A glutamate in a loop, just past a helix bearing two exposed isoleucines, is the most distinctive residue of this site on a bacterial helix-turn-helix transcriptional regulator. The binder is an antibody Fv, with residues numbered sequentially along each chain. Every structure and outcome here is computed, and none is measured.

Target sequence: MNIKSKFGDRVRDLRKKQGLSQEKLAEKCKLHRTYIGIIERGEKNVCLENIEILAIALEVEIKDLF

Starting design: VH: EVQLQQSGADLVKPGASVKLSCTASGFTFTRSVMHWVKQRPEQGLEWIGRIRPNDDSTKYDPKFQGKATITTDTSSNTAYLQLSSLTSEDTAVYYCASYDLTGPPFLQYWGQGTSVTVSS VL: DIQMTQSPASLSASVGETVTITCRASGNVFFFFAWYQQKQGKSPQLLVYSTDTLADGVPSRFSGSGSGTQYSLKINSLQPEDFGSYYCQHSYSLIWTFGGGTKLEIK

Predicted structure:
């Protein structure tokens, strides 16, 4: 399992634990829902700034996304 | 309608502790994030910390580490702020504030504030 | 931690004037930025969130703008009910920080 897949699985797990749909997480990040879907499927090499925005929107530390 | 109802004013002596409460209604408490904010007389707002009731995860401003303890009781939809080893610098109004995790991370709902006065 | 420097600390203005309050962050806070209004003796209220989105019930004479480290709140055509204190705040990091506040007084 590569880093994109591990990251995507972690984002999905945290999102679901908080009861957030992909659409709601996208709204919190000011990102498109499709982009959240691509990330969670491990299909995107996410830039550092978007990693940080995701951590903030999920209210975790960056390290918790890995 | 979301409402945050805070406990009444306290007059306390230096060195004592106080525990303030904030009872929430009108949203799912376990989907909320509960924050505490301090305002000294004629001063600005200071963020103390927050708790997520769904997992009791807490974060504090370093200035309040050791001074403040935030807890919840989900059976009563209540968040608590305990302040220890009180000094005159703890004399302030304390607000609880909140938002729903599904919404943007900003303090949309505010309690009415609880005045704490530390005097000898 | 990201520090917020808010200016001016106080401001006197007349009804009908346009004023601007600024806030500088010591690091990029992106859109995790808000303004709060606090009238004398009342709790703070969310005024603008996500940099430029008005909270429900806030008149269109209020507007927020900014990006990166520089943010502004503009109040067009001041009304008597607009006098009070204003605070900026970021929610970008694990530690949230308010600016020092701006007291807006009637001239």
């Amino acid at each position: 399992m590569n880093i994109k897949s591990k990251f995507g699985d972690r984002v999905r797990d945290l999102r679901k634990k908080q009861g957030l749909s992909q659409e709601k997480l996208a709204e919190k990040c000011k990102l498109h829902r499709t982009y959240i879907g691509i990330i969670e499927r491990g299909e995107k090499n996410v830039c550092l700034e978007n990693i940080e925005i995701l951590a903030i929107a999920l209210e975790v530390e960056i390290k918790d996304l890995f | 309608e979301v409402q945050l109802q805070q406990s009444g004013a306290d007059l306390v002596k230096p060195g004592a502790s106080v525990k303030l409460s904030c009872t929430a209604s009108g949203f799912t408490f376990t989907r909320s994030v509960m924050h505490w904010v301090k305002q000294r007389p004629e001063q600005g707002l200071e963020w103390i910390g927050r708790i997520r009731p769904n997992d009791d995860s807490t974060k504090y401003d370093p200035k309040f580490q050791g001074k403040a303890t935030i807890t919840t009781d989900t059976s009563s939809n209540t968040a608590y702020l305990q302040l220890s080893s009180l000094t005159s610098e703890d004399t302030a109004v304390y607000y609880c504030a909140s938002y729903d995790l599904t919404g943007p991370p900003f303090l949309q709902y505010w309690g009415q504030g609880t005045s704490v006065t530390v005097s000898s | 931690d990201i520090q917020m420097t808010q200016s001016p600390a106080s401001l006197s203005a007349s009804v009908g004037e346009t004023v601007t309050i600024t806030c500088r962050a010591s690091g990029n806070v992106f859109f995790f930025f808000a303004w709060y209004q606090q009238k004398q003796g009342k709790s703070p209220q969310l005024l603008v969130y996500s940099t430029d989105t008005l909270a429900d019930g806030v008149p269109s004479r209020f507007s927020g703008s900014g990006s990166g480290t520089q943010y502004s709140l503009k109040i067009n055509s001041l009304q008597p009910e607009d006098f009070g204190s204003y605070y900026c705040q970021h929610s970008y990091s694990l530690i949230w920080t308010f600016g020092g506040g701006t007291k807006l007084e009637i001239k």

At the start, that glutamate, target Glu59, hydrogen-bonds with VH Tyr99 and, through its backbone, with VH Arg52. VL Phe31, Phe32 and Tyr92 together cover target Ile53 and Ile56. Each trial is compared with the working design, the best so far. Binder residues are marked VH or VL, and the others belong to the target.

## Trial 1: VH 104, VL 92

With VH Pro104 to Gln and VL Tyr92 to Gln, the modelled interaction gets stronger. Unlike the proline, VH Gln104 reaches the target, hydrogen-bonding to the Glu27 backbone and resting against Lys28. The slimmer VL Gln92 keeps the Glu52 hydrogen bond and Ile56 contact, while VL Phe30 gains packing against both residues. Either replacement could be responsible, and both are kept.

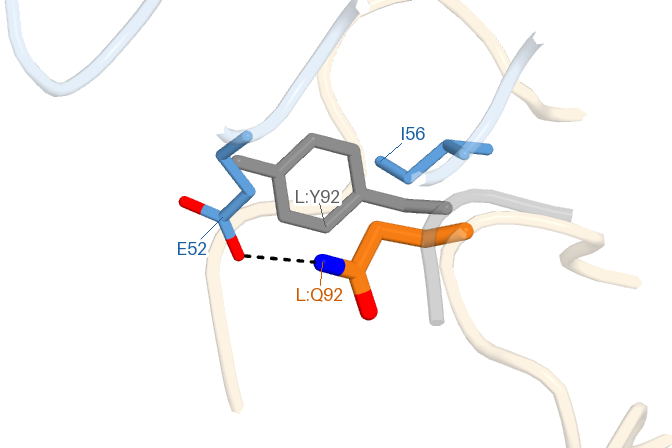
VL Tyr92 to Gln beside Glu52 and Ile56, with the old side chain gray, the new one orange and target residues blue. Each close-up shows one of several predicted models, with close polar atoms joined by dashes; the text follows the consensus of the predictions, so the two can differ.

## Trial 2: VH 52, VL 32

Pairing VH Arg52 to Tyr with VL Phe32 to Leu is predicted to destabilize the complex greatly. The arginine bonds to the Glu59 backbone, and the phenylalanine covers Ile53 and Ile56. The variant cannot be placed reliably, so its contacts are unknown, and it is dropped.

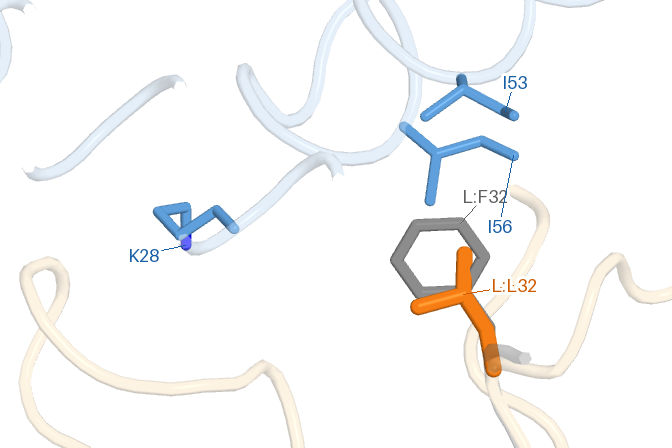
VL Phe32 to Leu, overlaid on the working design's pose near Lys28, Ile53 and Ile56.

## Trial 3: VH 50, VL 50

After VH Arg50 to Asn and VL Ser50 to His, computed binding goes down. The histidine lies against Lys28 and Lys30, where serine only grazes Lys30. However, the arginine's faint contact with Glu59 disappears, as does the bond from VH Gln104 to Glu27. Removing a positive charge near a glutamate may outweigh the added packing. Neither replacement is kept.

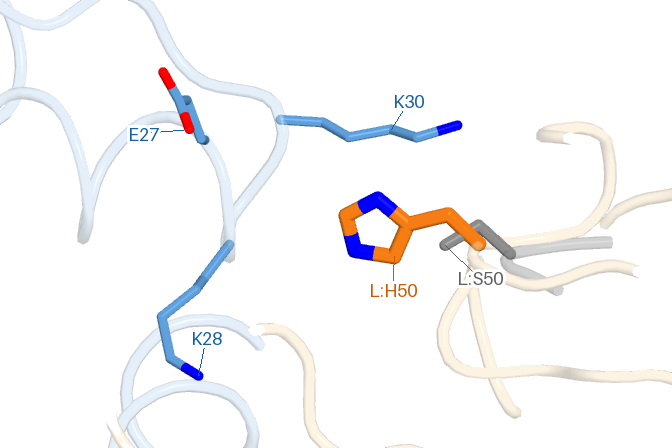
VL Ser50 to His near Glu27, Lys28 and Lys30.

## Trial 4: VL 30

VL Phe30 to His leaves predicted binding about the same. Histidine still meets Glu49 and Ile53, loses Ile56, and exchanges packing on Glu52 for a hydrogen bond. The polar gain plausibly offsets the nonpolar loss, and the working design keeps phenylalanine.

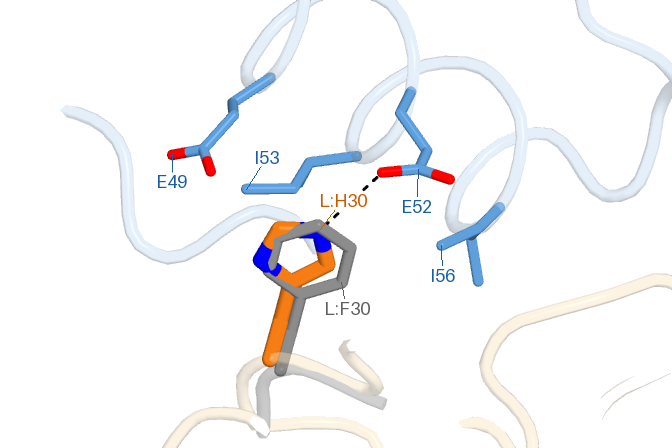
VL Phe30 to His beside Glu49, Glu52, Ile53 and Ile56.

## Trial 5: VH 33, VL 32

The combination of VH Val33 to Arg and VL Phe32 to Met is computed to be highly unfavorable. The valine sits at the edge of Glu59, where arginine might seem suitable, but no dependable pose emerges. Crowding there or loss of the ring over Ile53 and Ile56 could be the cause. Both are discarded.

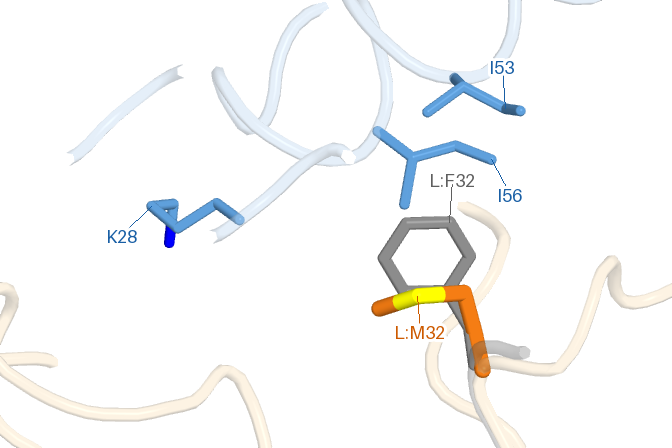
VL Phe32 to Met, overlaid on the working design's pose near Lys28, Ile53 and Ile56.

## Trial 6: VL 92 and 94

VL Gln92 to Tyr with VL Leu94 to Thr is predicted to bind worse. Leucine lies along Glu59, Val60 and Glu61, whereas the shorter threonine hardly reaches Glu61. The restored tyrosine still bonds to Glu52, but VL Phe30 loses Glu52, Ile53 and Ile56. Reduced packing in either place may explain the result, and the pair is dropped.

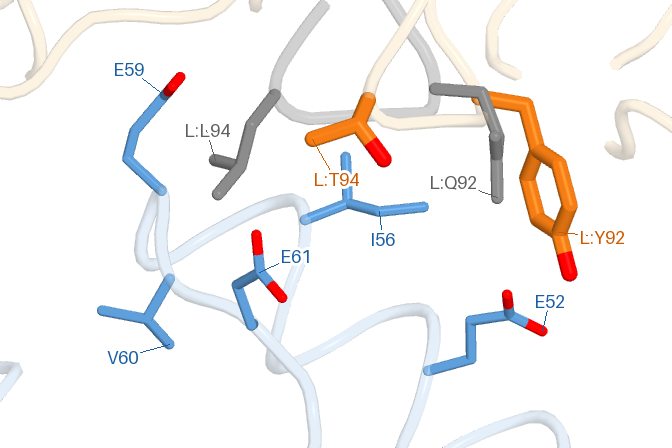
VL Gln92 to Tyr and VL Leu94 to Thr with Glu52, Ile56, Glu59, Val60 and Glu61.

## Trial 7: VL 30 and 94

With VL Phe30 to Ile and VL Leu94 to Val, the modelled interaction gets weaker. Isoleucine keeps Glu52 and Ile53 but gives up Glu49 and Ile56, and valine has no lasting contact with the target loop. VL Gln92 also disengages. New bonds from VL Ser50 and VL Asp52 to Lys30 apparently fail to compensate, so the working design stands.

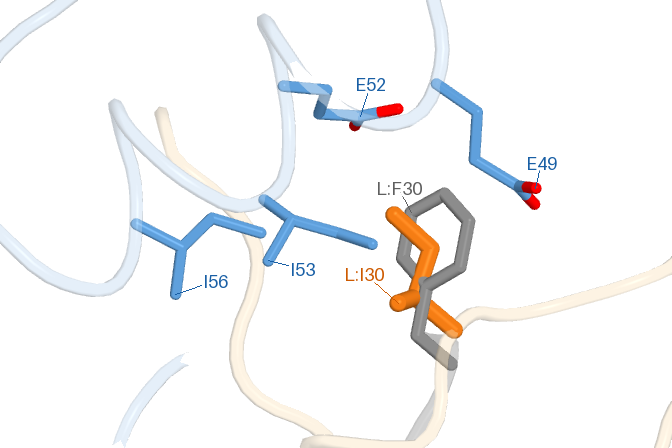
VL Phe30 to Ile beside Glu49, Glu52, Ile53 and Ile56.

## Trial 8: VL 96

VL Trp96 to Arg is predicted to stabilize the complex. Tryptophan makes no consistent contact, while the long, positively charged arginine forms a salt bridge with Glu59. Because this replacement comes alone, the gain belongs to it, most likely through that charge pairing. It is carried forward.

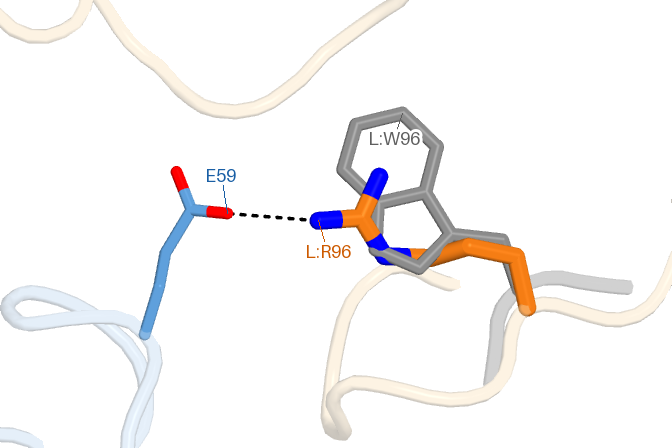
VL Trp96 to Arg beside Glu59.

## Trial 9: VH 105, VL 30

Following VH Pro105 to Leu and VL Phe30 to Leu, computed binding goes up. The proline only brushes Glu59, but VH Leu105 settles against Ile56 and Ala57, a natural match of nonpolar surfaces. VL Leu30 releases Ile56 and retains Glu49, Glu52 and Ile53. Elsewhere, VH Leu101 gains Glu59, while its neighbors lose contacts with Leu20 and Lys28. Both replacements are kept, their separate effects unknown.

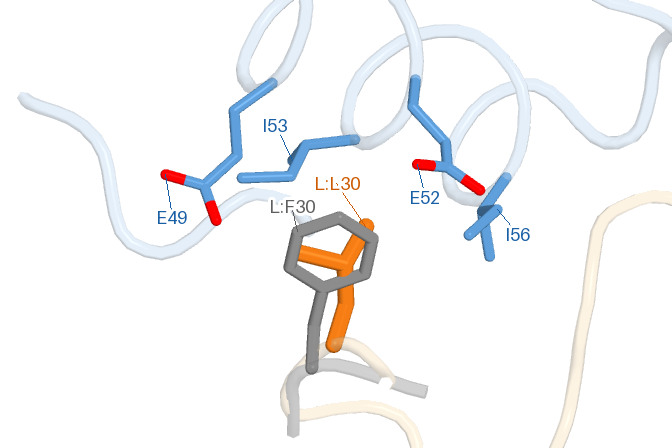
VL Phe30 to Leu beside Glu49, Glu52, Ile53 and Ile56.

## Trial 10: VH 33, VL 32

VH Val33 to Tyr with VL Phe32 to Met is predicted to bind far worse. The model finds no trustworthy arrangement for the complex. As in trial 5, added bulk near Glu59 accompanies loss of the ring over the isoleucines, so the causes cannot be separated. Neither is retained.

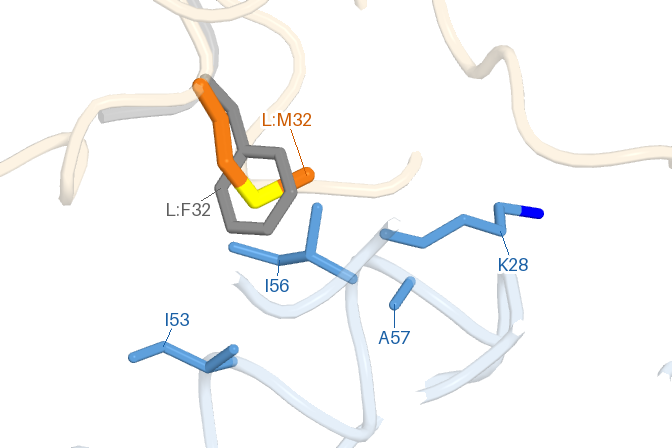
VL Phe32 to Met, overlaid on the working design's pose near Lys28, Ile53, Ile56 and Ala57.

## Trial 11: VH 106

VH Phe106 to Tyr makes essentially no difference to computed binding. Neither ring keeps in contact with the target, so the added hydroxyl presumably finds no partner there. Phenylalanine stays.

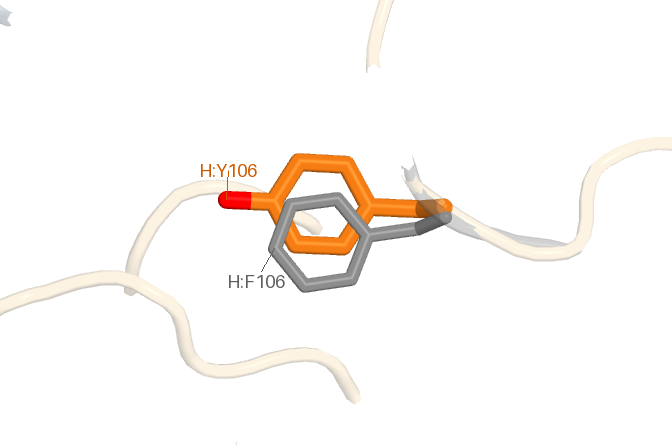
VH Phe106 to Tyr, with no target residue near enough to draw.

## Trial 12: VH 102, VL 50 and 93

Together, VH Thr102 to Trp, VL Ser50 to Glu and VL Ser93 to Trp are computed to be unfavorable. VH Trp102 keeps the threonine's Gly19 contact and adds Leu20, plus hydrogen bonds with Gln18 and Lys24. VL Trp93 reaches Ile62. VL Glu50 touches Lys30 but lacks the serine's backbone hydrogen bond. These changes, mostly gains, do not readily explain the outcome. All three are dropped.

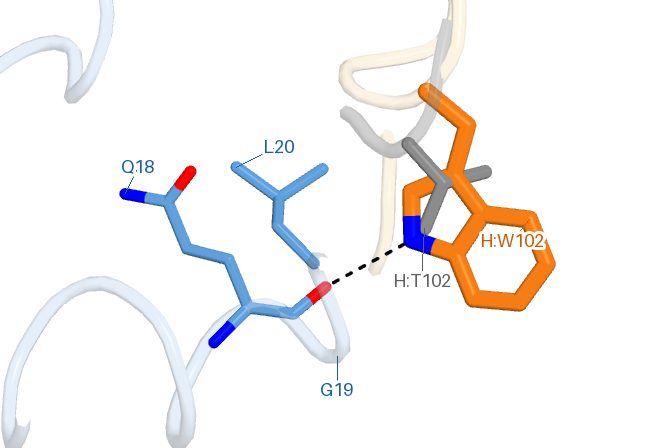
VH Thr102 to Trp beside Gln18, Gly19 and Leu20.

## Trial 13: VH 31, 99 and 101

With VH Arg31 to Asn, VH Tyr99 to Trp and VH Leu101 to Phe, computed binding goes down. Tryptophan stays against Glu59 without the tyrosine's hydrogen bond. Yet phenylalanine adds Leu20, VH Arg50 gains a salt bridge to Glu59, and VH position 31 remains peripheral. The contacts point to no clear cause, and the set is discarded.

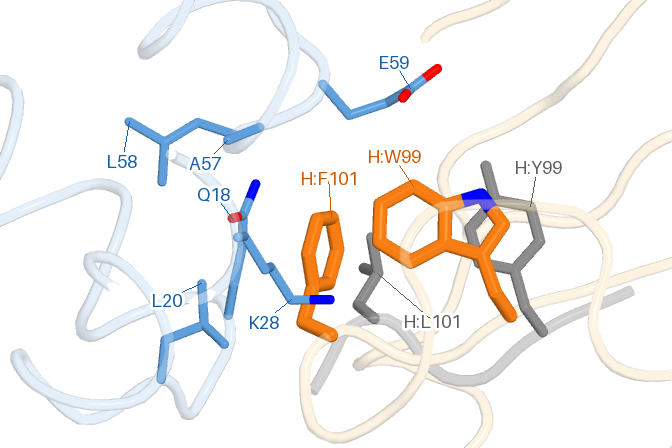
VH Leu101 to Phe and VH Tyr99 to Trp near Gln18, Leu20, Lys28 and Glu59.

## Trial 14: VL 31 and 32

VL Phe31 to Gln and VL Phe32 to Leu make the modelled interaction much weaker. Glutamine abandons Cys29, Lys30 and Ile53, and leucine holds only Ile56. Neither position now covers Ile53, a likely cost despite new bonds from VH Arg50 to Glu59. The working design keeps both rings.

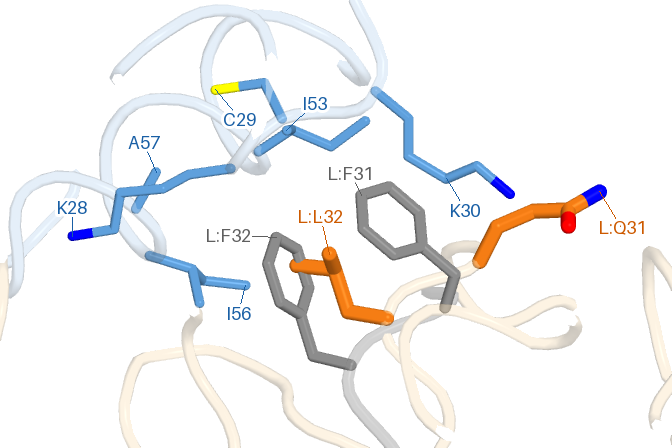
VL Phe31 to Gln and VL Phe32 to Leu near Cys29, Lys30, Ile53 and Ile56.

## Trial 15: VH 99, VL 31

VH Tyr99 to Ile plus VL Phe31 to Tyr is predicted to destabilize the complex severely. Isoleucine cannot supply the hydrogen bond to Glu59 and scarcely meets it. VL Tyr31 bonds to the backbone of Cys29 and Lys30 but leaves Ile53, suggesting that its hydroxyl draws the ring off the nonpolar patch. Neither is kept.

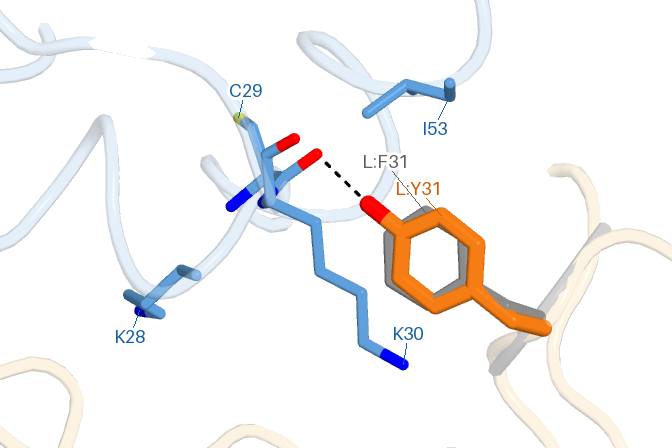
VL Phe31 to Tyr near Lys28, Cys29, Lys30 and Ile53.

## Trial 16: VL 53, 91 and 92

The variant with VL Thr53 to Asn, VL Ser91 to Val and VL Gln92 to Ser is predicted to bind better. The new residues only skim Lys30, Ile56 and Glu52, respectively, and their predecessors also make little or no contact. The benefit may be indirect, since VH Arg50 gains a salt bridge and a backbone hydrogen bond with Glu59, and VH Val33 closes against it. All three are carried forward.

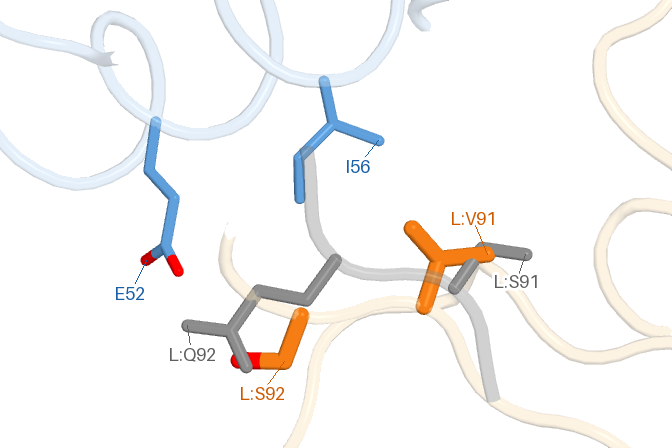
VL Gln92 to Ser and VL Ser91 to Val near Glu52 and Ile56.

## Trial 17: VH 57, 99 and 108

After VH Ser57 to Asp, VH Tyr99 to His and VH Gln108 to Ala, computed binding is roughly unchanged. VH positions 57 and 108 engage the target neither before nor after. Histidine loses the Glu59 hydrogen bond, perhaps offset by VH Gly103 bonding to Lys28 and VL Leu94 meeting Glu61. None is adopted.

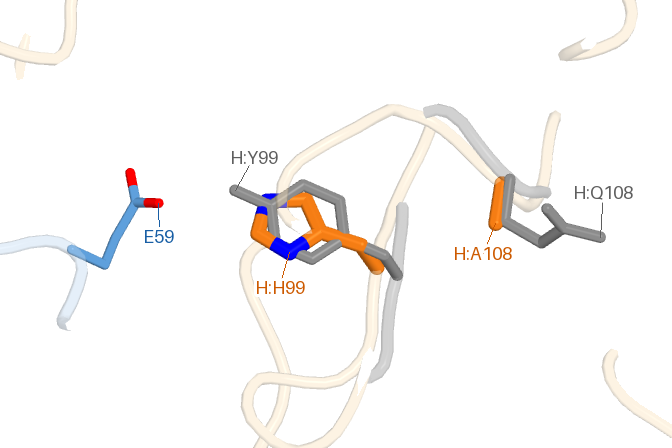
VH Tyr99 to His and VH Gln108 to Ala, shown with Glu59.

## What the predictions favor

The best design comes from trial 16 and is predicted to bind far better than the start, with a confidently modelled interface. It carries VH Gln104 and Leu105, and VL Leu30, Asn53, Val91, Ser92 and Arg96.

Final design: VH: EVQLQQSGADLVKPGASVKLSCTASGFTFTRSVMHWVKQRPEQGLEWIGRIRPNDDSTKYDPKFQGKATITTDTSSNTAYLQLSSLTSEDTAVYYCASYDLTGQLFLQYWGQGTSVTVSS VL: DIQMTQSPASLSASVGETVTITCRASGNVLFFFAWYQQKQGKSPQLLVYSTDNLADGVPSRFSGSGSGTQYSLKINSLQPEDFGSYYCQHVSSLIRTFGGGTKLEIK

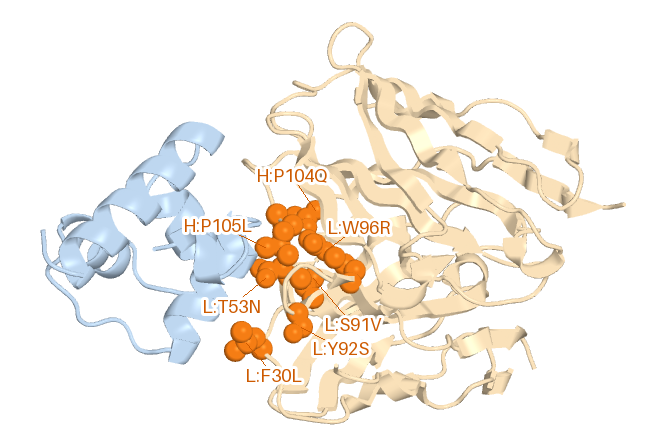
The final complex, with the target pale blue, the binder pale orange and side chains that differ from the start as orange spheres.

The predictions favor positive charge around the target's acidic loop. VL Arg96 and VH Arg50 pair with Glu59, and VH Lys59 with Glu61, though only VL Arg96 is tested alone. VH Tyr99 adds a hydrogen bond that may be dispensable once both arginines engage.

Over Ile53 and Ile56, they favor nonpolar cover from VL Phe31 and Phe32, supported by VL Leu30 and VH Leu105. VL position 30 appears tolerant, whereas every trial replacing VL Phe31 or Phe32 sharply lowers computed binding, albeit always with more than one replacement. The predictions argue against disturbing those rings, shortening VL Leu94, or assuming that larger side chains and extra contacts will help.